Designing a minibinder against molybdopterin synthase catalytic subunit

The target is the catalytic subunit of molybdopterin synthase from Pseudomonadota: MKIHVAVTDTALVPAQPSDWLRDAGLSGAMVQFSGQVRDEQGRVEALHLEHYPGMTEGVLRTIVDQAGQKWHLNGAWVVHRIGTMVVADDIVQVAVSAPHRQDAFAACAFIMDLLKTRAPFWKKELIDGRWIWVEARQSDDEAAAAWLQAASAREPS

The starting design is a helical minibinder of 87 residues: QIERIEELFEEIKEGARELRDKDLAGEDIEDEDIEELFEKIKKFIEMTKKYIKEGKFSEDEKEILNQLIGQAKIAKMMIEYLREKRQ

Co-folded model of the target and the binder:
């Protein structure tokens, strides 16, 4: 499996994940997820993320390796932006190539769900002119737990 | 009260930033400083969870305390990473 994992403070290029997967000569299905800063009905003005360089990339790589153990994947791209981002800026890109579309979709969802709960960011949002620290949502924790339970229940043939 | 808990959290966060920044700069870090902060974070999380259960805080105040716990857990992960990196 071909892997690209990075954390950057620069704007993400929307086509870069698909171009990278294609340049690897990979065939089959390709799925890309792009997460953006949500405006939440005008309530949120900006997002700020802070991290520990090295630690973050290691966590992201472990999640991708876990996906590669669960599904037959050709390649995976995970890039996360940090720093201050405004509404509609791209925060994260997850792209997966696999021989079969069901594996590509499942792996992309798995990576995203675990990333939301495991990626160790100090996160704050600018709301009504004030920076407020925020935490991961309970629904994200439940989604990650569901993937781990499903993995434990599967038996090799 | 909440203000004192928030102040203690800010000390924890700034302490974790300082150790991270020293590590990234290649500066010397005393193992004692790492362990002292690690224990302080653990105690903060335990104490704040207890306050949420036993305290007479409003629902808004409990949400603030839970957010501080979440942020302190990130600091704990950073210090754990630093400990493992040095072994």
């Amino acid at each position: 499996m071909k892997i690209h994992v990075a954390v950057t403070d620069t704007a993400l290029v929307p086509a870069q994940p698909s171009d990278w997967l294609r340049d690897a000569g990979l065939s089959g299905a390709m799925v890309q997820f792009s997460g953006q800063v949500r405006d939440e009905q005008g309530r949120v003005e900006a997002l700020h993320l802070e991290h520990y360089p090295g630690m973050t990339e290691g966590v992201l790589r472990t999640i991708v390796d876990q996906a590669g153990q669960k599904w037959h994947l050709n390649g995976a791209w995970v890039v996360h932006r940090i720093g201050t981002m405004v509404v509609a800026d791209d925060i994260v890109q997850v792209a997966v190539s696999a021989p079969h579309r069901q594996d590509a979709f499942a792996a992309c969802a798995f990576i995203m769900d675990l990333l939301k709960t495991r990626a160790p960011f100090w996160k704050k949002e600018l709301i009504d002119g004030r920076w407020i620290w925020v935490e991961a949502r309970q629904s994200d924790d439940e989604a990650a737990a569901a993937w781990l339970q499903a993995a434990s229940a599967r038996e090799p043939s | 009260q909440i203000e004192r808990i928030e102040e203690l959290f800010e000390e924890i966060k700034e302490g974790a930033r300082e150790l991270r920044d020293k590590d990234l700069a290649g500066e010397d870090i005393e193992d004692e400083d790492i362990e002292e902060l690690f224990e302080k974070i653990k105690k903060f999380i335990e104490m704040t969870k207890k306050y949420i259960k036993e305290g007479k805080f409003s629902e808004d105040e409990k949400e603030i305390l839970n957010q501080l716990i979440g942020q302190a857990k990130i600091a704990k992960m950073m210090i754990e990473y630093l400990r493992e990196k040095r072994q």

The site combines the target's stretch from E50 to M55 with P120 to K124 and W133 to R137. It offers aromatic rings at Y52, W122 and W133, a negative charge at E50, and backbone groups available for hydrogen bonding. The binder faces it with helices 1 and 3.

All structures and binding effects described here are computed, and none is measured. Each variant is made from, and compared with, the parent sequence, meaning the best design up to that point. Mutations are always in the binder.

1. What happens with M78K and L82M? In helix 3, M78 rests against the target's Y52, M55 and W122, while L82 only grazes Y52. Prediction: Binding is much weaker, and the parent sequence stays. K78 keeps the same neighbors and M82 lies against Y52, but the binder's M77 loses the target's P120. Placing a charge in a largely nonpolar patch is the likely cost, though the mutations are not tested separately.

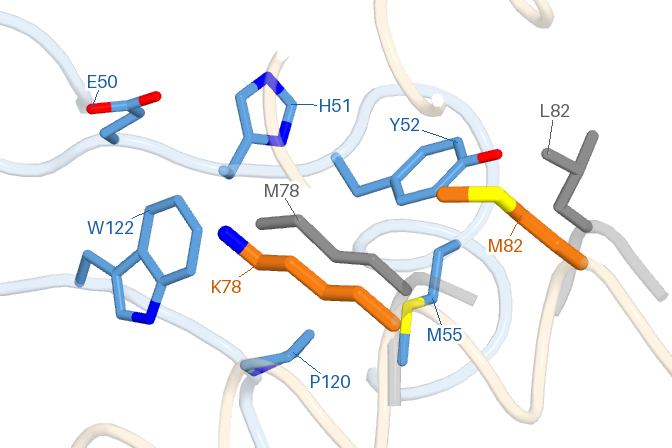
M78K and L82M near target Y52, M55 and W122, with old side chains gray, new ones orange and target residues blue. Only one of the repeated predictions is pictured each time, with dashes for its possible hydrogen bonds; the text goes by what most predictions agree on, which may be fewer bonds.

2. How do K13R and M77T fare? K13, in helix 1, lies across the target's W122 and W133, and M77, in helix 3, touches P120. Prediction: The pair is tolerated without a clear gain and is not kept. R13 forms a salt bridge with the target's E50 but sits near its positive K124, and the binder's R20 loses its own bridge to E50. T77 hardly reaches the target. These gains and losses may cancel.

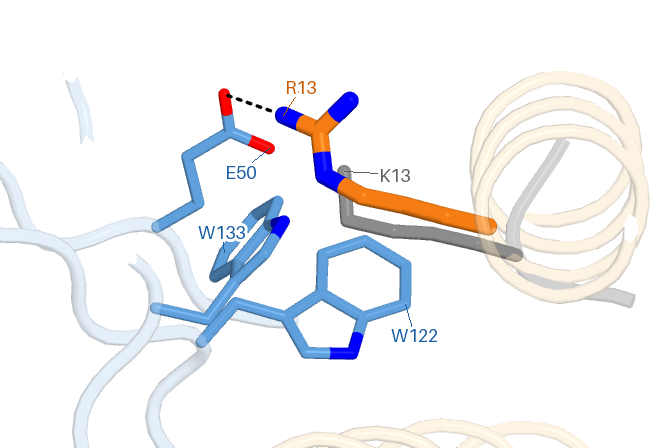
K13R with target E50, W122 and W133.

3. What comes of Q67N and Q71N in helix 3? Q67 touches the target's E135. Q71 contacts W122 and W133 and hydrogen-bonds to W122 and the V134 backbone. Prediction: Binding is stronger, and this variant becomes the parent sequence. N67 hydrogen-bonds to the target backbone at W133 and E135, and N71 adds a bond to the K123 backbone. The binder's E10 and L68 also engage W133, and I74 reaches R137. Shorter amides probably let the helix settle closer, though the credit belongs to the pair.

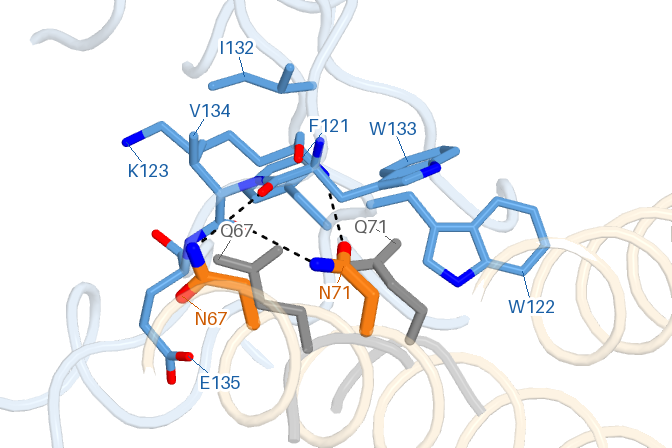
Q67N and Q71N beside target W122, K123, W133, V134 and E135.

4. What is the effect of L24F and Y81M? L24, in helix 1, meets the target's P53, and Y81, in helix 3, covers Y52, G54 and M55. Prediction: This is a far poorer binder and is dropped. F24 still meets P53, but M81 leaves Y52 and G54 for M55 and V59. The binder's N67 and N71 also lose some bonds to the target backbone. A flexible methionine may cover this loop less well than a flat ring, although F24 could contribute.

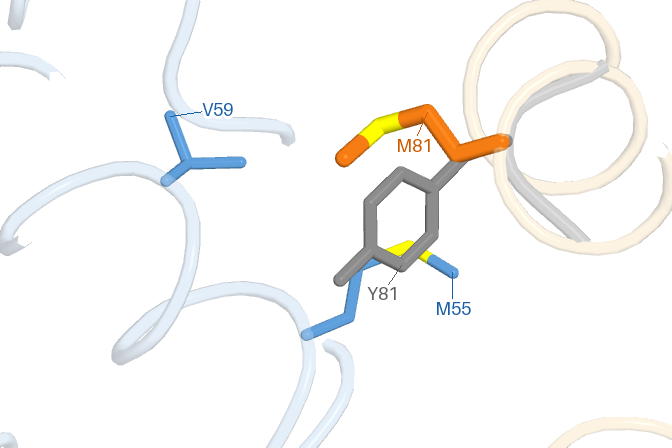
Y81M with target M55 and V59, the old binder overlaid on the new pose.

5. What about M78Y and L82W? M78 now sits among the target's H51, Y52, M55 and W122, with L82 at the fringe of Y52. Prediction: The pair diminishes binding and is set aside. Y78 hydrogen-bonds to W122 and W82 to Y52, yet the binder's A16 and R17 lose W122, and N71 loses its backbone bond there. The larger rings seem to gain local bonds at the expense of the wider fit.

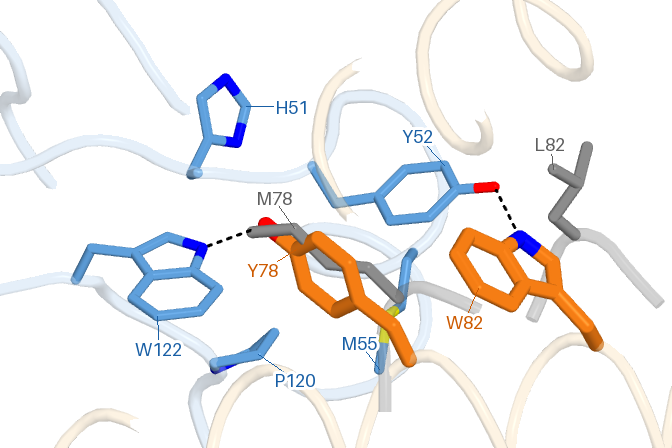
M78Y and L82W near target H51, Y52, M55 and W122.

6. How does the design respond to R20K and I74V? R20, in helix 1, touches the target's Y52, forms a salt bridge with E50 and bonds to the H51 backbone. I74, in helix 3, contacts P120, F121, W122 and R137. Prediction: Binding is essentially unchanged, so the parent sequence remains. K20 keeps only Y52, and V74 gives up only R137. This suggests that the lost contacts are dispensable when the nonpolar core holds.

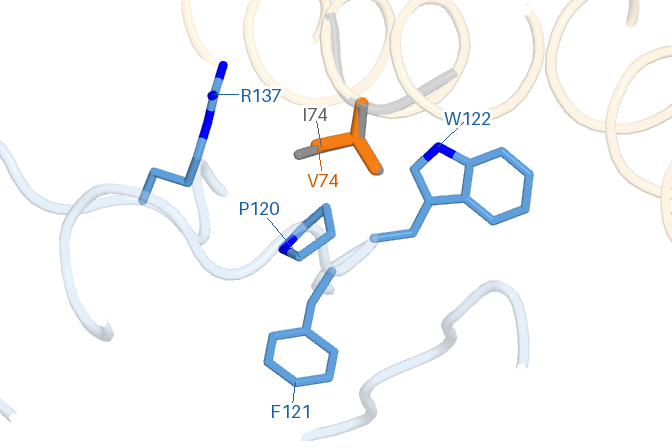
I74V with target P120, F121, W122 and R137.

7. What do E10M and A16L do in helix 1? E10 hydrogen-bonds to the target's W133, and A16 sits against W122. Prediction: They are highly damaging and are discarded. M10 touches W133 without the hydrogen bond, and L16 still meets W122. In helix 3, I74, M77 and Y81 each lose a contact. Leucine may crowd a space suited to alanine, or the missing bond may matter.

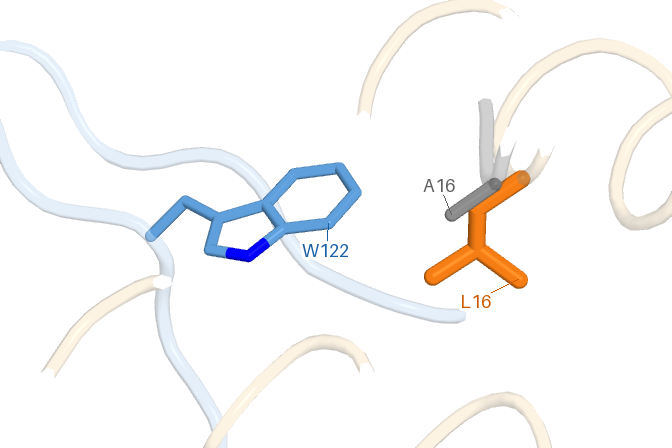
A16L beside target W122.

8. What follows from D28K and E39A? D28 lies in a binder loop and E39 in helix 2, and neither has lasting contact with the target. Prediction: The mutations are neutral and are not carried forward. K28 and A39 also stay clear of the target, which probably explains why their charges matter little.

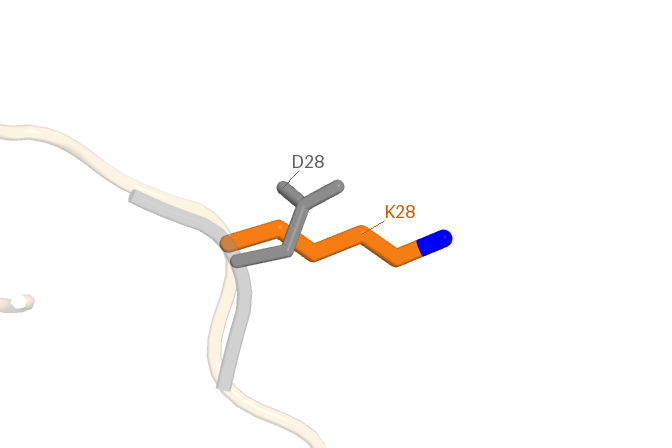
D28K, with no target residue close enough to be drawn.

9. How do R20G and L68F turn out? R20 spans the target's E50, H51 and Y52, while L68, in helix 3, leans on W133. Prediction: The pair is strongly unfavorable and is left behind. G20 scarcely reaches Y52, F68 has no stable target contact, and the binder's A16 and R17 lose W122. Unlike lysine, glycine offers no chain to lay against Y52 and may loosen the helix, but the loss at position 68 could also count.

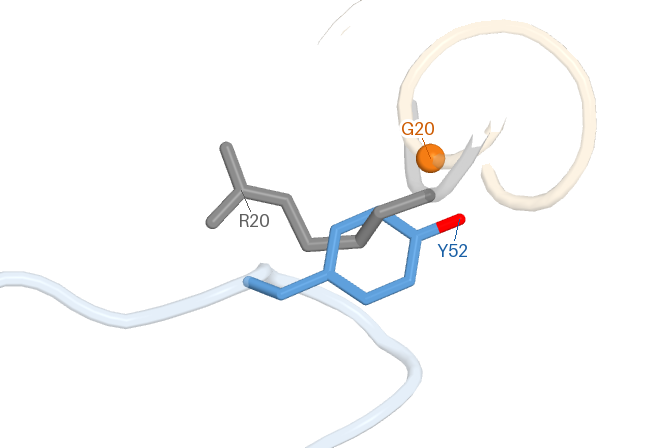
R20G near target Y52, the old binder overlaid on the new pose.

10. What results from N71K and A75L in helix 3? N71 hydrogen-bonds to the target's W122 and the backbone of K123 and V134, and A75 lies against W122. Prediction: Binding is far weaker, and the parent sequence stands. The binder shifts, K71 forms a salt bridge with the target's D141, and L75 loses contact. Binder residues F9, E10 and K13 all leave W133. The longer side chains probably cannot fit this close approach, and the new bridge does not compensate.

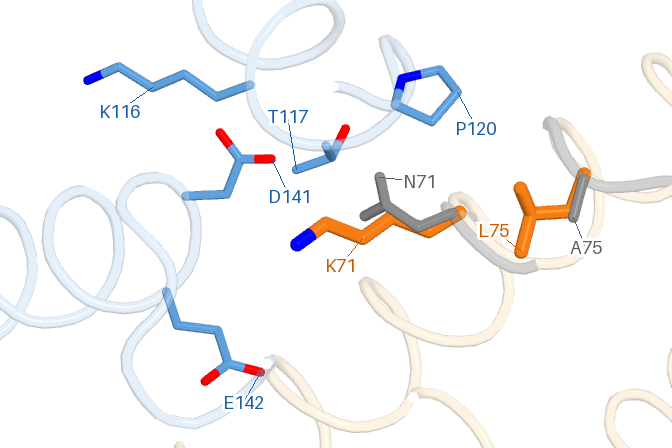
N71K and A75L with target K116, T117, P120, D141 and E142, the old binder overlaid on the new pose.

11. Where do I74E and A75Y lead? I74 nestles against the target's P120, F121, W122 and R137, next to where A75 meets W122. Prediction: They sharply diminish binding and are not retained. The binder again moves, with E74 touching only P120, and F9 and E10 losing W133. Y75 still reaches W122. A charge on a nonpolar surface and a ring in a tight space are both plausible causes.

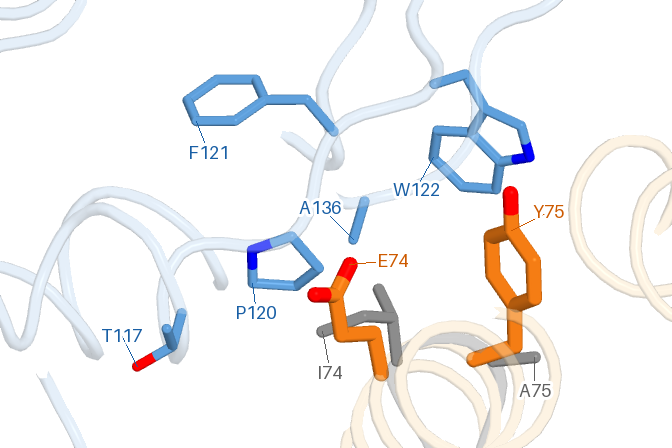
I74E and A75Y near target P120, F121 and W122, the old binder overlaid on the new pose.

12. What happens with G70N and N71F? In helix 3, G70 just brushes the target's E135, while N71 bonds to W122, K123 and V134. Prediction: The variant is a poorer binder and is dropped. N70 makes only glancing contacts. F71 keeps the backbone bond to W122 and lies against W122, W133 and V134, but cannot hydrogen-bond to K123 or V134. Nonpolar contact appears not to replace the amide's bonds.

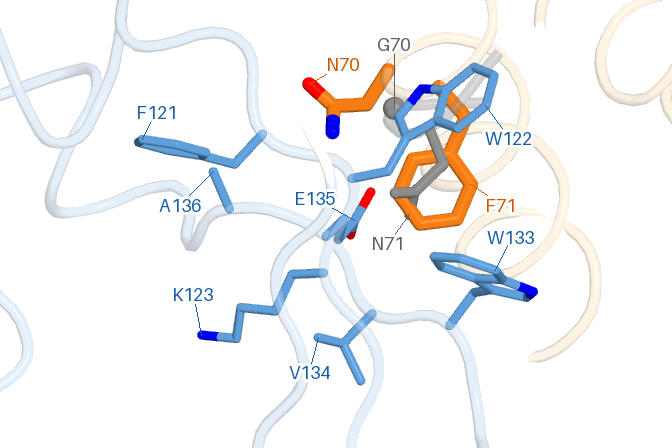
G70N and N71F beside target W122, K123, W133, V134 and E135.

13. How do E10H and R20H fare? In helix 1, E10 bonds to the target's W133, and R20 engages E50, H51 and Y52. Prediction: The pair is very damaging and is set aside. H10 loses contact, H20 touches only Y52 and P53, and the binder's A16 and R17 come off W122. Since K20 is tolerated without the bonds to E50 and H51, histidine's shape, its weaker charge or the loss at position 10 is a likelier cause.

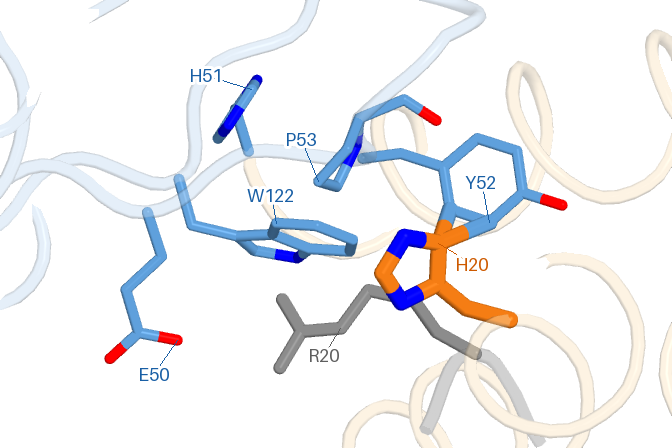
R20H with target E50, H51, Y52, P53 and W122.

14. What comes of E10D and Y81P? E10 reaches the target's W133, and Y81 lies over Y52, G54 and M55. Prediction: Binding is much weaker, so neither mutation is kept. The shorter D10 only skims W133, and P81 only skims M55. Proline removes the ring and probably distorts the end of helix 3, though the lost bond at position 10 may add to the cost.

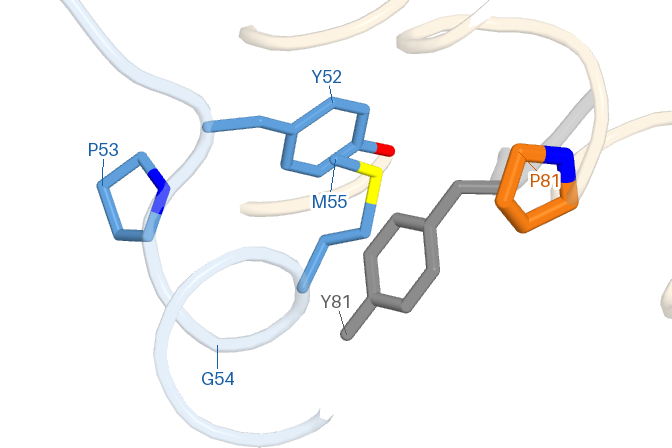
Y81P near target Y52, P53, G54 and M55.

15. What is the effect of K13Y and M77A? K13 rests on the target's W122 and W133, and M77 on P120. Prediction: The pair boosts binding, and the variant becomes the parent sequence. Y13 keeps both tryptophans and hydrogen-bonds to the target's E50, while A77 gives up P120. The binder's N71 gains W133, and I74 gains A136. Tyrosine plausibly suits this spot by offering a ring and a hydroxyl with no charge near the target's K124, though A77 may help too.

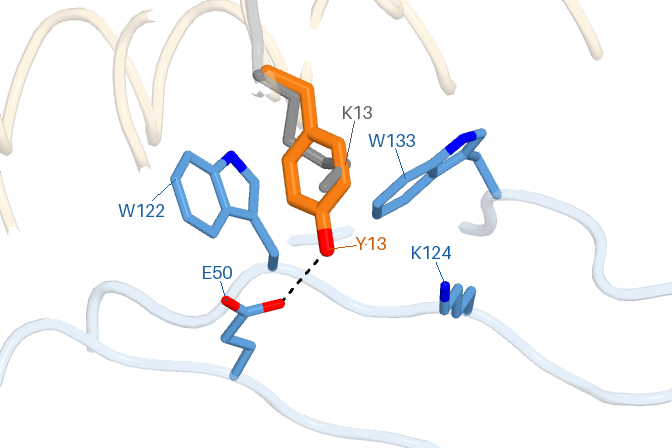
K13Y with target E50, W122, K124 and W133.

16. What do Y13M and A75I do? Y13 links the target's E50, W122 and W133, and A75 touches W122. Prediction: They are unfavorable, and the parent sequence is retained. M13 keeps the tryptophans but loses E50. I75 still touches W122, while the binder's A16 and R17 lose it. Both the missing tyrosine and the extra bulk at position 75 could be responsible.

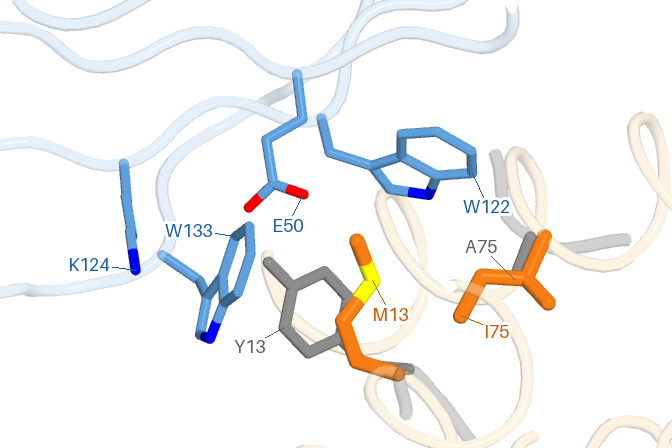
Y13M and A75I near target E50, W122, K124 and W133.

The best design carries K13Y, Q67N, Q71N and M77A. It is a far better predicted binder than the start, and its interface is modelled with confidence: QIERIEELFEEIYEGARELRDKDLAGEDIEDEDIEELFEKIKKFIEMTKKYIKEGKFSEDEKEILNNLIGNAKIAKAMIEYLREKRQ

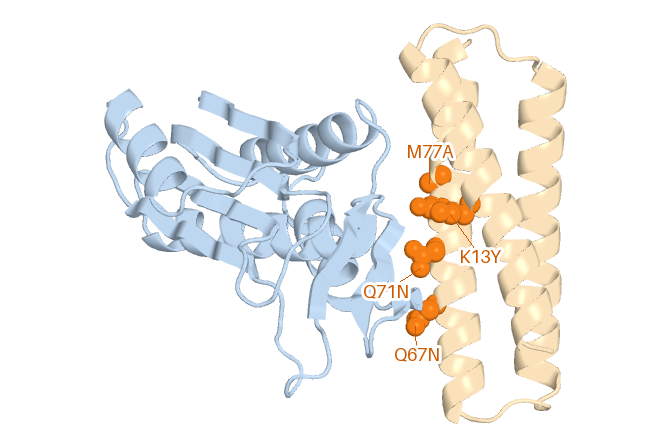
The final complex, with the target pale blue, the binder pale orange and side chains that differ from the start as orange spheres.

What does this target want from a binder? The predictions favor close contact with its W122 and W133 from both helices, with the caution that all mutations come in pairs. In binder helix 1, they favor glutamate at 10 to bond with W133, tyrosine at 13 to join the tryptophans to E50, a small residue at 16, and arginine or lysine at 20 along Y52. In helix 3, they favor asparagines at 67 and 71 to bond with the target backbone, leucine at 68, isoleucine or valine at 74, alanine at 75, methionine at 78 and tyrosine at 81. Position 77 can be small.

The predictions weigh against charge at 74 or 78, added bulk at 16, 71, 75 or 78, and glycine at 20 or proline at 81. A new salt bridge or hydrogen bond is not expected to pay if it disturbs the fit around the target's tryptophans.